# Minibinder designs against holo-[acyl-carrier-protein] synthase

The target is holo-[acyl-carrier-protein] synthase from Deltaproteobacteria bacterium ADurb.BinA179.

Target sequence: MIIGVGIDIVDAGRISALLNKHGERFQQRVFTREEILYCRRMRDPSLHFSARFAAKEAAAKALGTGFSKGIRFIDIEVSHTGGTPKILFHNRARRIADDLGVSTAHVSISHEHLMAVAIVILEKIP

Starting binder: MKEYESEIVVEGETFTLKSKDGVVWVEAPDGSIVWREDIPDVDPEEFEILKFLQPRTIKNLLDLR

The predicted pose of the binder on its target:
């Protein structure tokens, strides 16, 4: 049973500007250590950071909260263990997902030119 | 005691980003608090990053309502 859907689209140029101006301070505000390590080894790091930003926003919308109720950007992590993106909820975001009965979170990411889009589907499996 | 305050515009409406004593929050035009986070040791650079992030975060919160 689908219990939440979120979509978000991000201008990668805005993310790139933050990366250029603030570097690690911006990265550490928004991304987990594992996300930073993954994105930094990619050929175009700013595109991968932008995709994760979109995915975090999409996941927060799918929870029905956005980044409210104590949910931080770092509480929603995009993992690439196994070669496909996966959503991990931590701390307050995890508690909210558990209260909703989320058993699986699906994420799909696409990009074209300077835009990244992500969709997140939260599923409850009986 | 370092305090920061700046206006942010979200879809034509003026919100206020504020920082005091390790707490950062956004006030709507009616004075209600629409976002807050505990962030110890906020400095001018951290505040500028938040000022850049918050208009989008607030827009997304408003879109859910």
């Amino acid at each position: 049973m689908i219990i939440g859907v979120g979509i978000d689209i991000v201008d990668a140029g805005r993310i790139s500007a933050l990366l250029n101006k603030h570097g690690e301070r911006f990265q550490q505000r928004v991304f987990t250590r594992e996300e930073i390590l993954y994105c930094r080894r990619m050929r175009d790091p700013s595109l991968h950071f932008s995709a994760r930003f979109a995915a975090k926003e999409a996941a927060a919308k799918a929870l029905g909260t956005g980044f409210s109720k104590g949910i931080r950007f770092i509480d929603i992590e995009v993992s690439h263990t196994g070669g496909t993106p996966k959503i991990l909820f931590h701390n307050r975001a995890r508690r909210i997902a558990d209260d909703l009965g989320v058993s699986t979170a699906h994420v799909s990411i696409s990009h074209e030119h300077l835009m990244a889009v992500a969709i997140v589907i939260l599923e409850k499996i009986p | 005691m370092k305090e920061y305050e700046s206006e942010i515009v979200v879809e034509g409406e003026t919100f206020t980003l504020k920082s005091k004593d390790g707490v950062v929050w956004v006030e709507a035009p009616d004075g209600s608090i629409v976002w807050r986070e505990d962030i110890p040791d906020v400095d001018p650079e951290e505040f500028e990053i938040l000022k850049f992030l918050q208009p989008r975060t607030i827009k997304n919160l408003l879109d859910l309502r």

All structures and binding effects here come from prediction, so they are plausible guesses rather than measurements.

## E46->L and L64->Q

Swapping the binder's E46->L and L64->Q is predicted to impair binding relative to the parent, the best design so far. Helix residue E46 forms salt bridges with target R25 and R29, whereas leucine only rests against R29. Q64 trades packing on target K61 and T65 for a hydrogen bond to the K61 backbone. Either loss could matter.

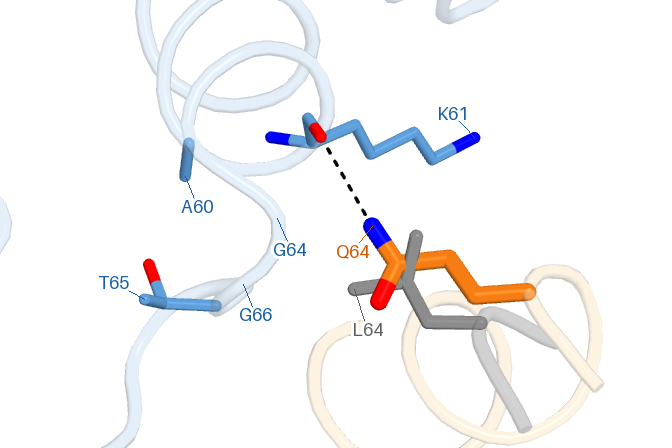
L64->Q near target K61 and T65, with the old side chain gray, the new one orange and target residues blue. Throughout, dashed lines are the polar contacts of just the one model drawn; the text counts only contacts that most of the models share.

## E46->F and I49->K

With E46->F and I49->K, computed binding goes down sharply, and the binder has no reliable placement. The parent's I49 nestles against target H22, R25, F26 and R29. Lysine probably suits this spot poorly, bringing positive charge toward two arginines just as their acidic partner E46 disappears.

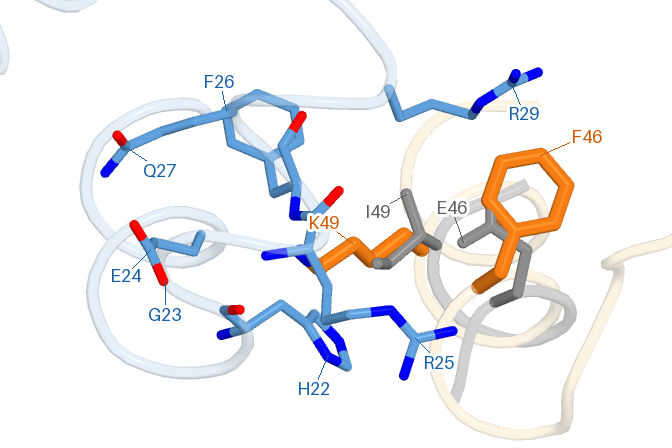
I49->K and E46->F overlaid on the parent's pose, near target H22, R25, F26 and R29.

## E37->P and I39->L

E37->P with I39->L is expected to hurt badly. The complex is too uncertain to read, but in the parent, strand residue E37 pairs with target R29 and lies against R72, while loop residue I39 also leans on R29. Proline removes the charge and may distort the strand.

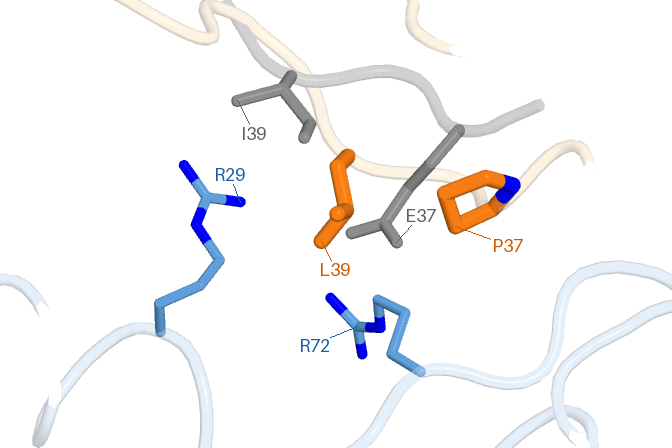
E37->P and I39->L beside target R29 and R72.

## E46->Q and L64->Y

Computed binding falls with E46->Q and L64->Y. Glutamine is about the size of glutamate but only grazes target R25 and R29, suggesting that these contacts depend on charge. Y64 hydrogen-bonds to the target's K61 backbone but loses leucine's packing.

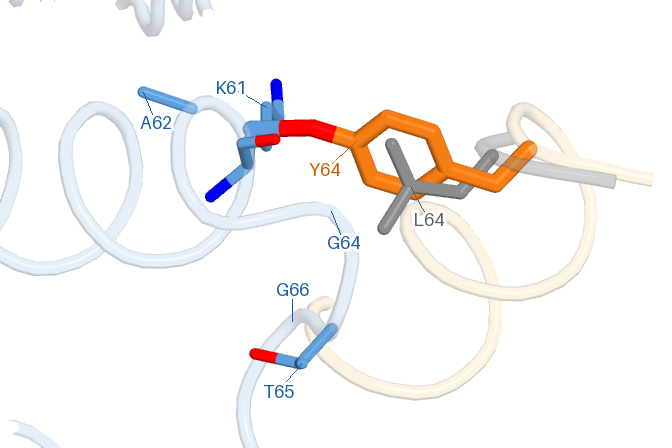
L64->Y near target K61 and T65.

## E48->Y and T57->A

The design carrying E48->Y and T57->A is predicted to impair binding severely, and yields no trustworthy pose. In the parent, E48 only brushes target H22, and T57 lightly touches target E57, F67 and F73. Such faint contacts do not explain the drop.

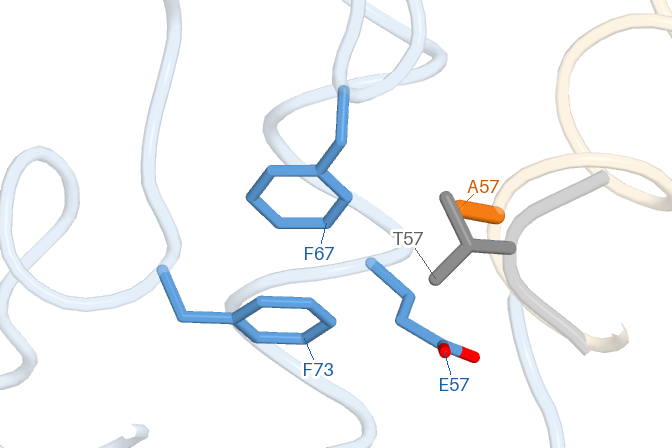
T57->A beside target E57, F67 and F73.

## E37->K and R56->E

Two charge reversals, E37->K and R56->E, are expected to hurt greatly. The parent's R56 forms a salt bridge with target D8, hydrogen-bonds to the I9 backbone and lies against F53. No dependable pose emerges, plausibly because glutamate would repel target D8 and lysine would repel target R29.

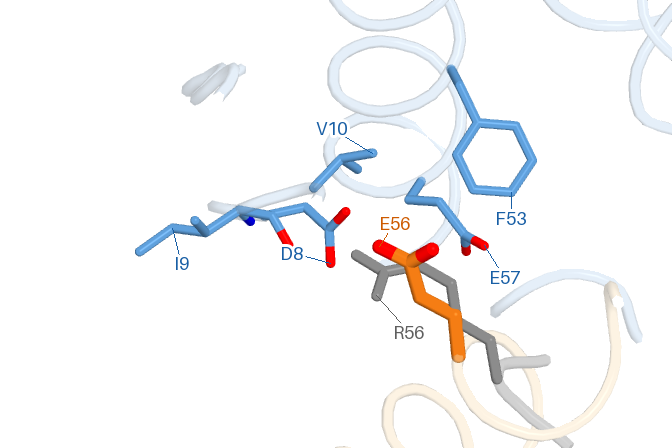
R56->E near target D8, I9, F53 and E57.

## T57->D and L64->F

T57->D plus L64->F lowers computed binding. The new aspartate sits close to the like-charged target E57, and F64 finds no lasting contact. Binder N60 also loses its hydrogen bonds to target E57 and K61, so the disturbance seems to spread along the helix.

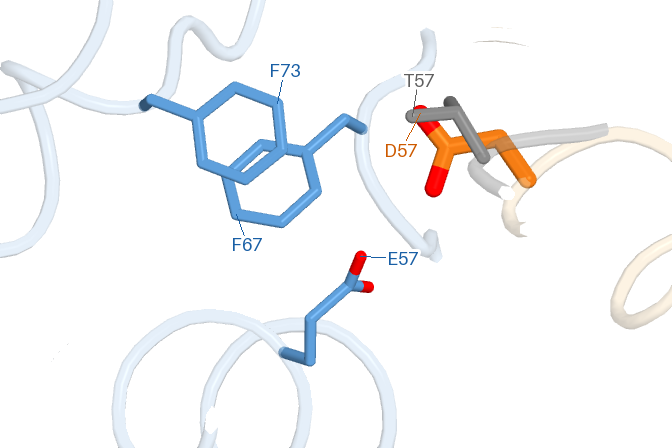
T57->D next to target E57, F67 and F73.

## I39->K and I49->Q

After I39->K and I49->Q, computed binding drops steeply and the binder's position becomes uncertain. Both isoleucines lie against target R29 in the parent. Lysine may repel that arginine, and polar glutamine is probably a poor partner for target F26.

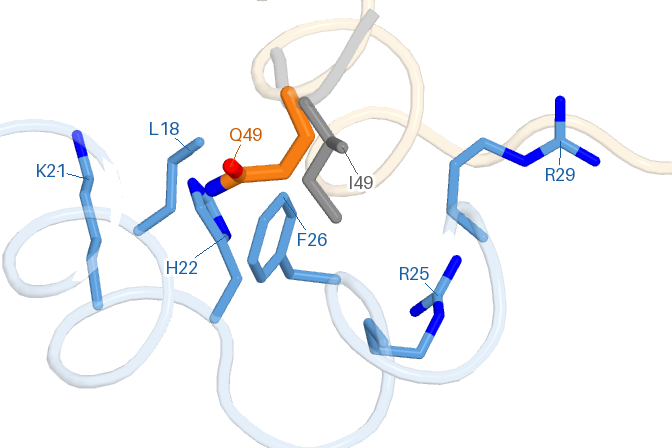
I49->Q overlaid on the parent's pose, near target H22, R25, F26 and R29.

## L53->S and T57->H

Combining L53->S with T57->H is predicted to impair binding heavily, leaving no credible pose. L53 covers target V30 and F53, a hydrophobic patch that small, polar serine would probably leave unfilled. Histidine may also crowd the space around target F67 and F73.

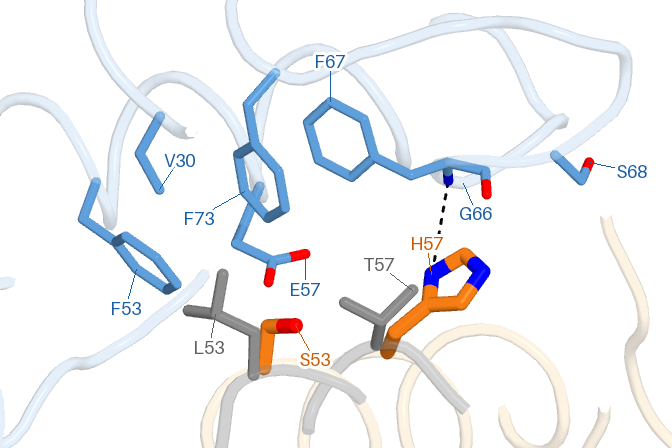
L53->S and T57->H near target V30, F53, F67 and F73.

## E37->R and E45->D

E37->R with E45->D is expected to hurt. R37 gives up the salt bridge to target R29 and instead hydrogen-bonds to the backbone of target F67 and I71. The shorter D45 still touches target H22, but loses its hydrogen bond there and its salt bridge to R25. The new bonds apparently do not make up the difference.

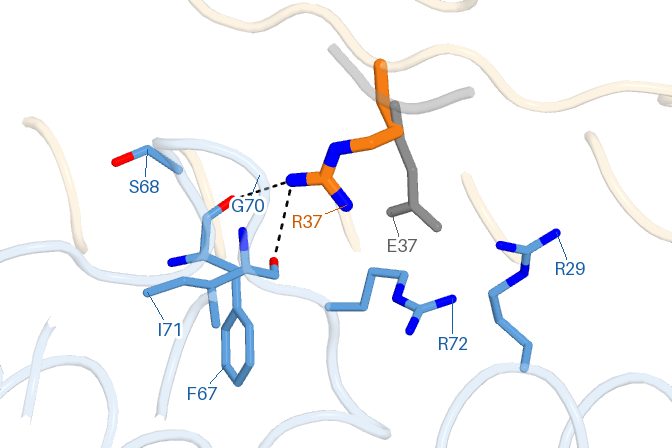
E37->R among target R29, F67, I71 and R72.

## E48->D and L61->R

Computed binding goes down with E48->D and L61->R. D48 gains a salt bridge to target K21 and a hydrogen bond to H22, but R61 merely skims target S68, where leucine sat against both G66 and S68. Arginine may fit this loop poorly, though neither swap is tested alone. The starting design remains the parent.

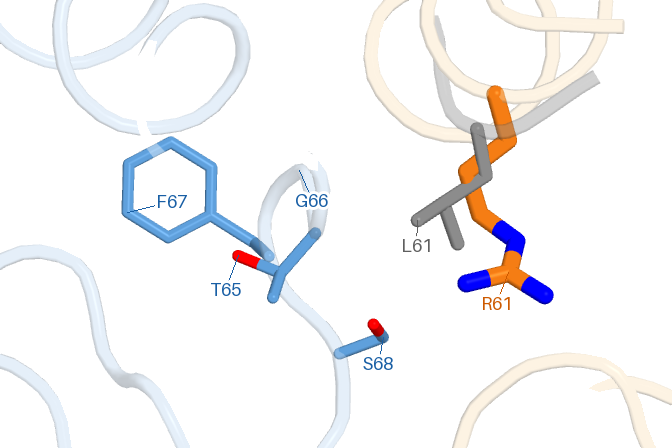
L61->R beside target G66 and S68.

## L61->M and D63->E

The pair L61->M and D63->E is predicted to improve binding. Methionine preserves the packing on target G66 and S68. D63 has no persistent contact, whereas glutamate, one carbon longer, reaches target K61 to form a salt bridge. That bridge is a plausible cause, and both swaps pass into the new parent.

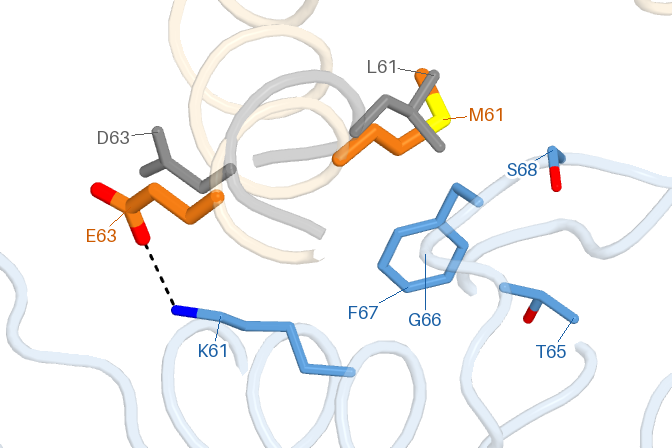
L61->M and D63->E near target K61, G66 and S68.

## K2->P and F15->Y

With K2->P and F15->Y, computed binding goes up. Neither the loop position 2 nor the strand position 15 holds a target contact before or after, so contacts offer no explanation. An effect on the binder's own fold is possible. Both swaps are kept.

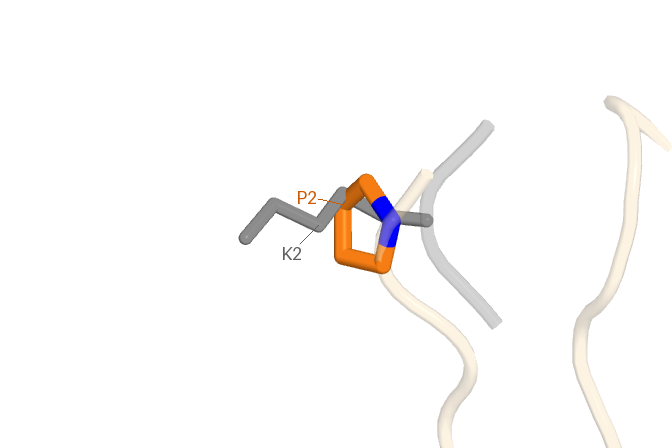
K2->P, with no target residue close enough to draw.

## L53->W and T57->E

L53->W together with T57->E is expected to hurt substantially. Tryptophan keeps target F53 and F73 but leaves R29 and V30 for I15 and L18, while binder I49 and F52 each lose some packing. The new glutamate loses threonine's contact with target F67 and approaches the target's own E57. Excess bulk and charge repulsion may both contribute.

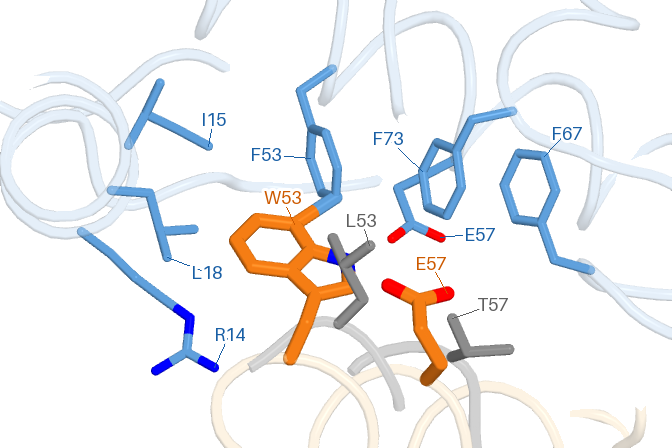
L53->W and T57->E among target I15, L18, F53, E57 and F73.

## E48->Y and F52->V

Computed binding plunges with E48->Y and F52->V, and no pose can be trusted. The parent's F52 spreads across target R14, I15 and L18, a span valine is probably too small to cover. E48->Y, which replaces a residue lying on target H22, also appears in an earlier steep drop and may share the blame.

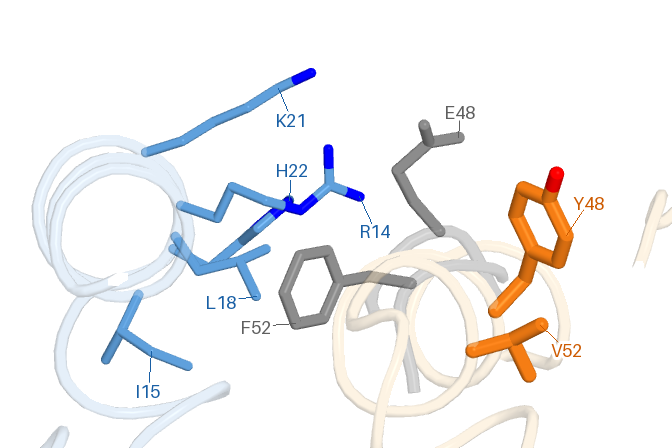
F52->V and E48->Y overlaid on the parent's pose, near target R14, I15, L18 and H22.

## E46->Y and L53->R

The swaps E46->Y and L53->R are predicted to impair binding drastically. The resulting pose is unreliable, but tyrosine cannot keep the salt bridges to target R25 and R29. Arginine would also push a charge into the largely nonpolar pocket of target V30, F53 and F73.

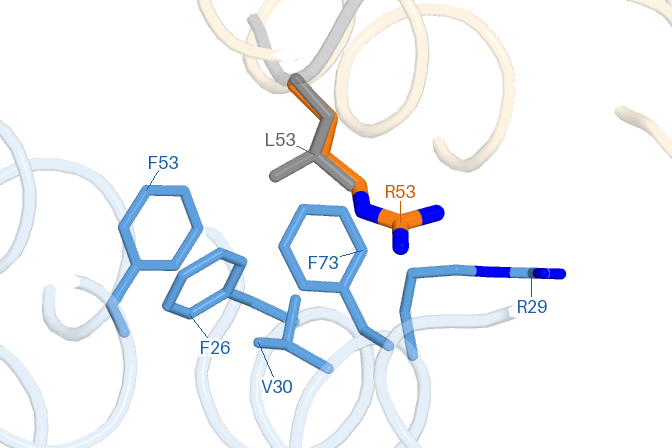
L53->R overlaid on the parent's pose, near target R29, V30, F53 and F73.

## P55->S and M61->L

P55->S with M61->L is expected to help. Position 55 stays clear of the target, and the restored L61 only brushes the loop where methionine rested on target S68. Elsewhere, binder L50 picks up target R29, and F52 adds target F26 and F53. Removing a mid-helix proline may let the helix settle closer, although that swap is not isolated. This design becomes the parent.

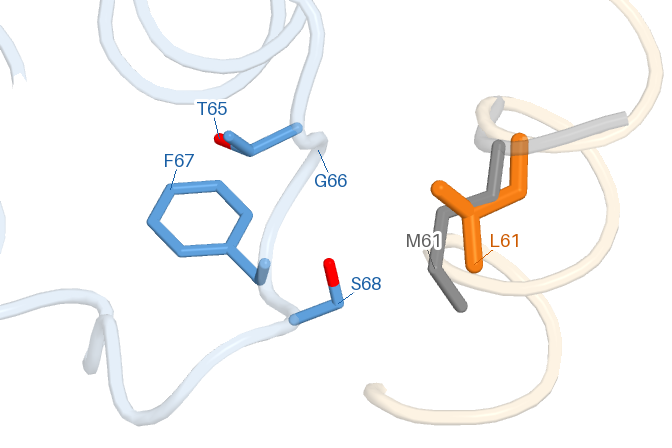
M61->L beside target T65, G66 and S68.

## E46->K and E48->G

E46->K and E48->G send computed binding far down, with no well-defined pose. In the parent, E46 pairs with target R25 and R29, and E48 with target K21. Both acids vanish, lysine likely repels the arginines, and glycine may loosen the helix. The parent stands.

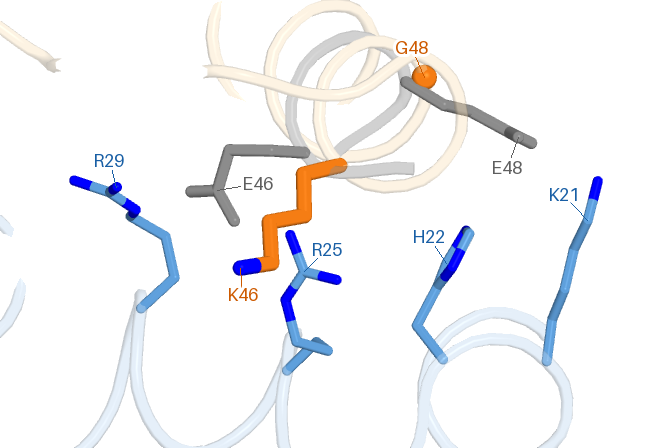
E46->K and E48->G overlaid on the parent's pose, near target K21, H22, R25 and R29.

## The best design and what the target favors

The best design carries K2->P, F15->Y, P55->S and D63->E, with position 61 back at leucine. Its interface is modelled with confidence, and its predicted binding is far better than the starting binder's.

Final binder: MPEYESEIVVEGETYTLKSKDGVVWVEAPDGSIVWREDIPDVDPEEFEILKFLQSRTIKNLLELR

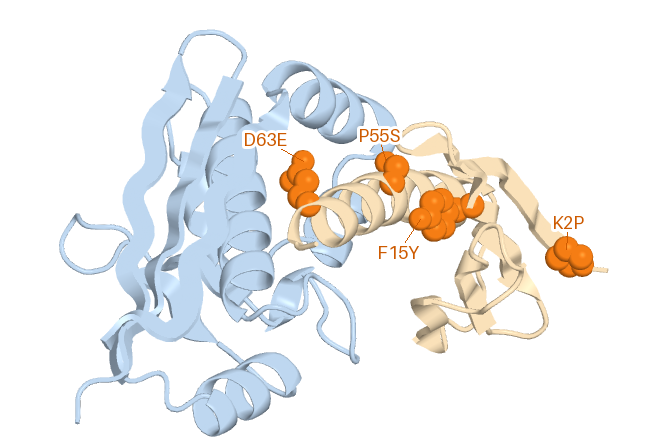
The final complex, with the target pale blue, the binder pale orange and side chains that differ from the start as orange spheres.

The predictions favor a helix with a hydrophobic center and matched charges around it, though paired swaps leave each position's share uncertain. Binder I49, F52 and L53 form the center, covering target I15, L18, F26, V30, F53 and F73. They appear to need an aliphatic side chain at 49, an aromatic ring at 52 and leucine-sized bulk at 53.

Binder acids E37, D43, E45, E46 and E48 meet the target's basic K21, R25 and R29. Farther along, binder R56 pairs with target D8 and E57, N60 hydrogen-bonds to target E57 and K61, and E63 reaches target K61 despite lying near D8. Small, neutral T57 and aliphatic residues at binder positions 61 and 64 suit the target's loop from G64 to S68.

The predictions argue against removing the acid at binder position 46, bringing positive charge toward target R25 and R29, or placing an acid at binder position 56 or 57. They also disfavor polar or resized residues in the hydrophobic center, and trading L64's packing for a backbone hydrogen bond.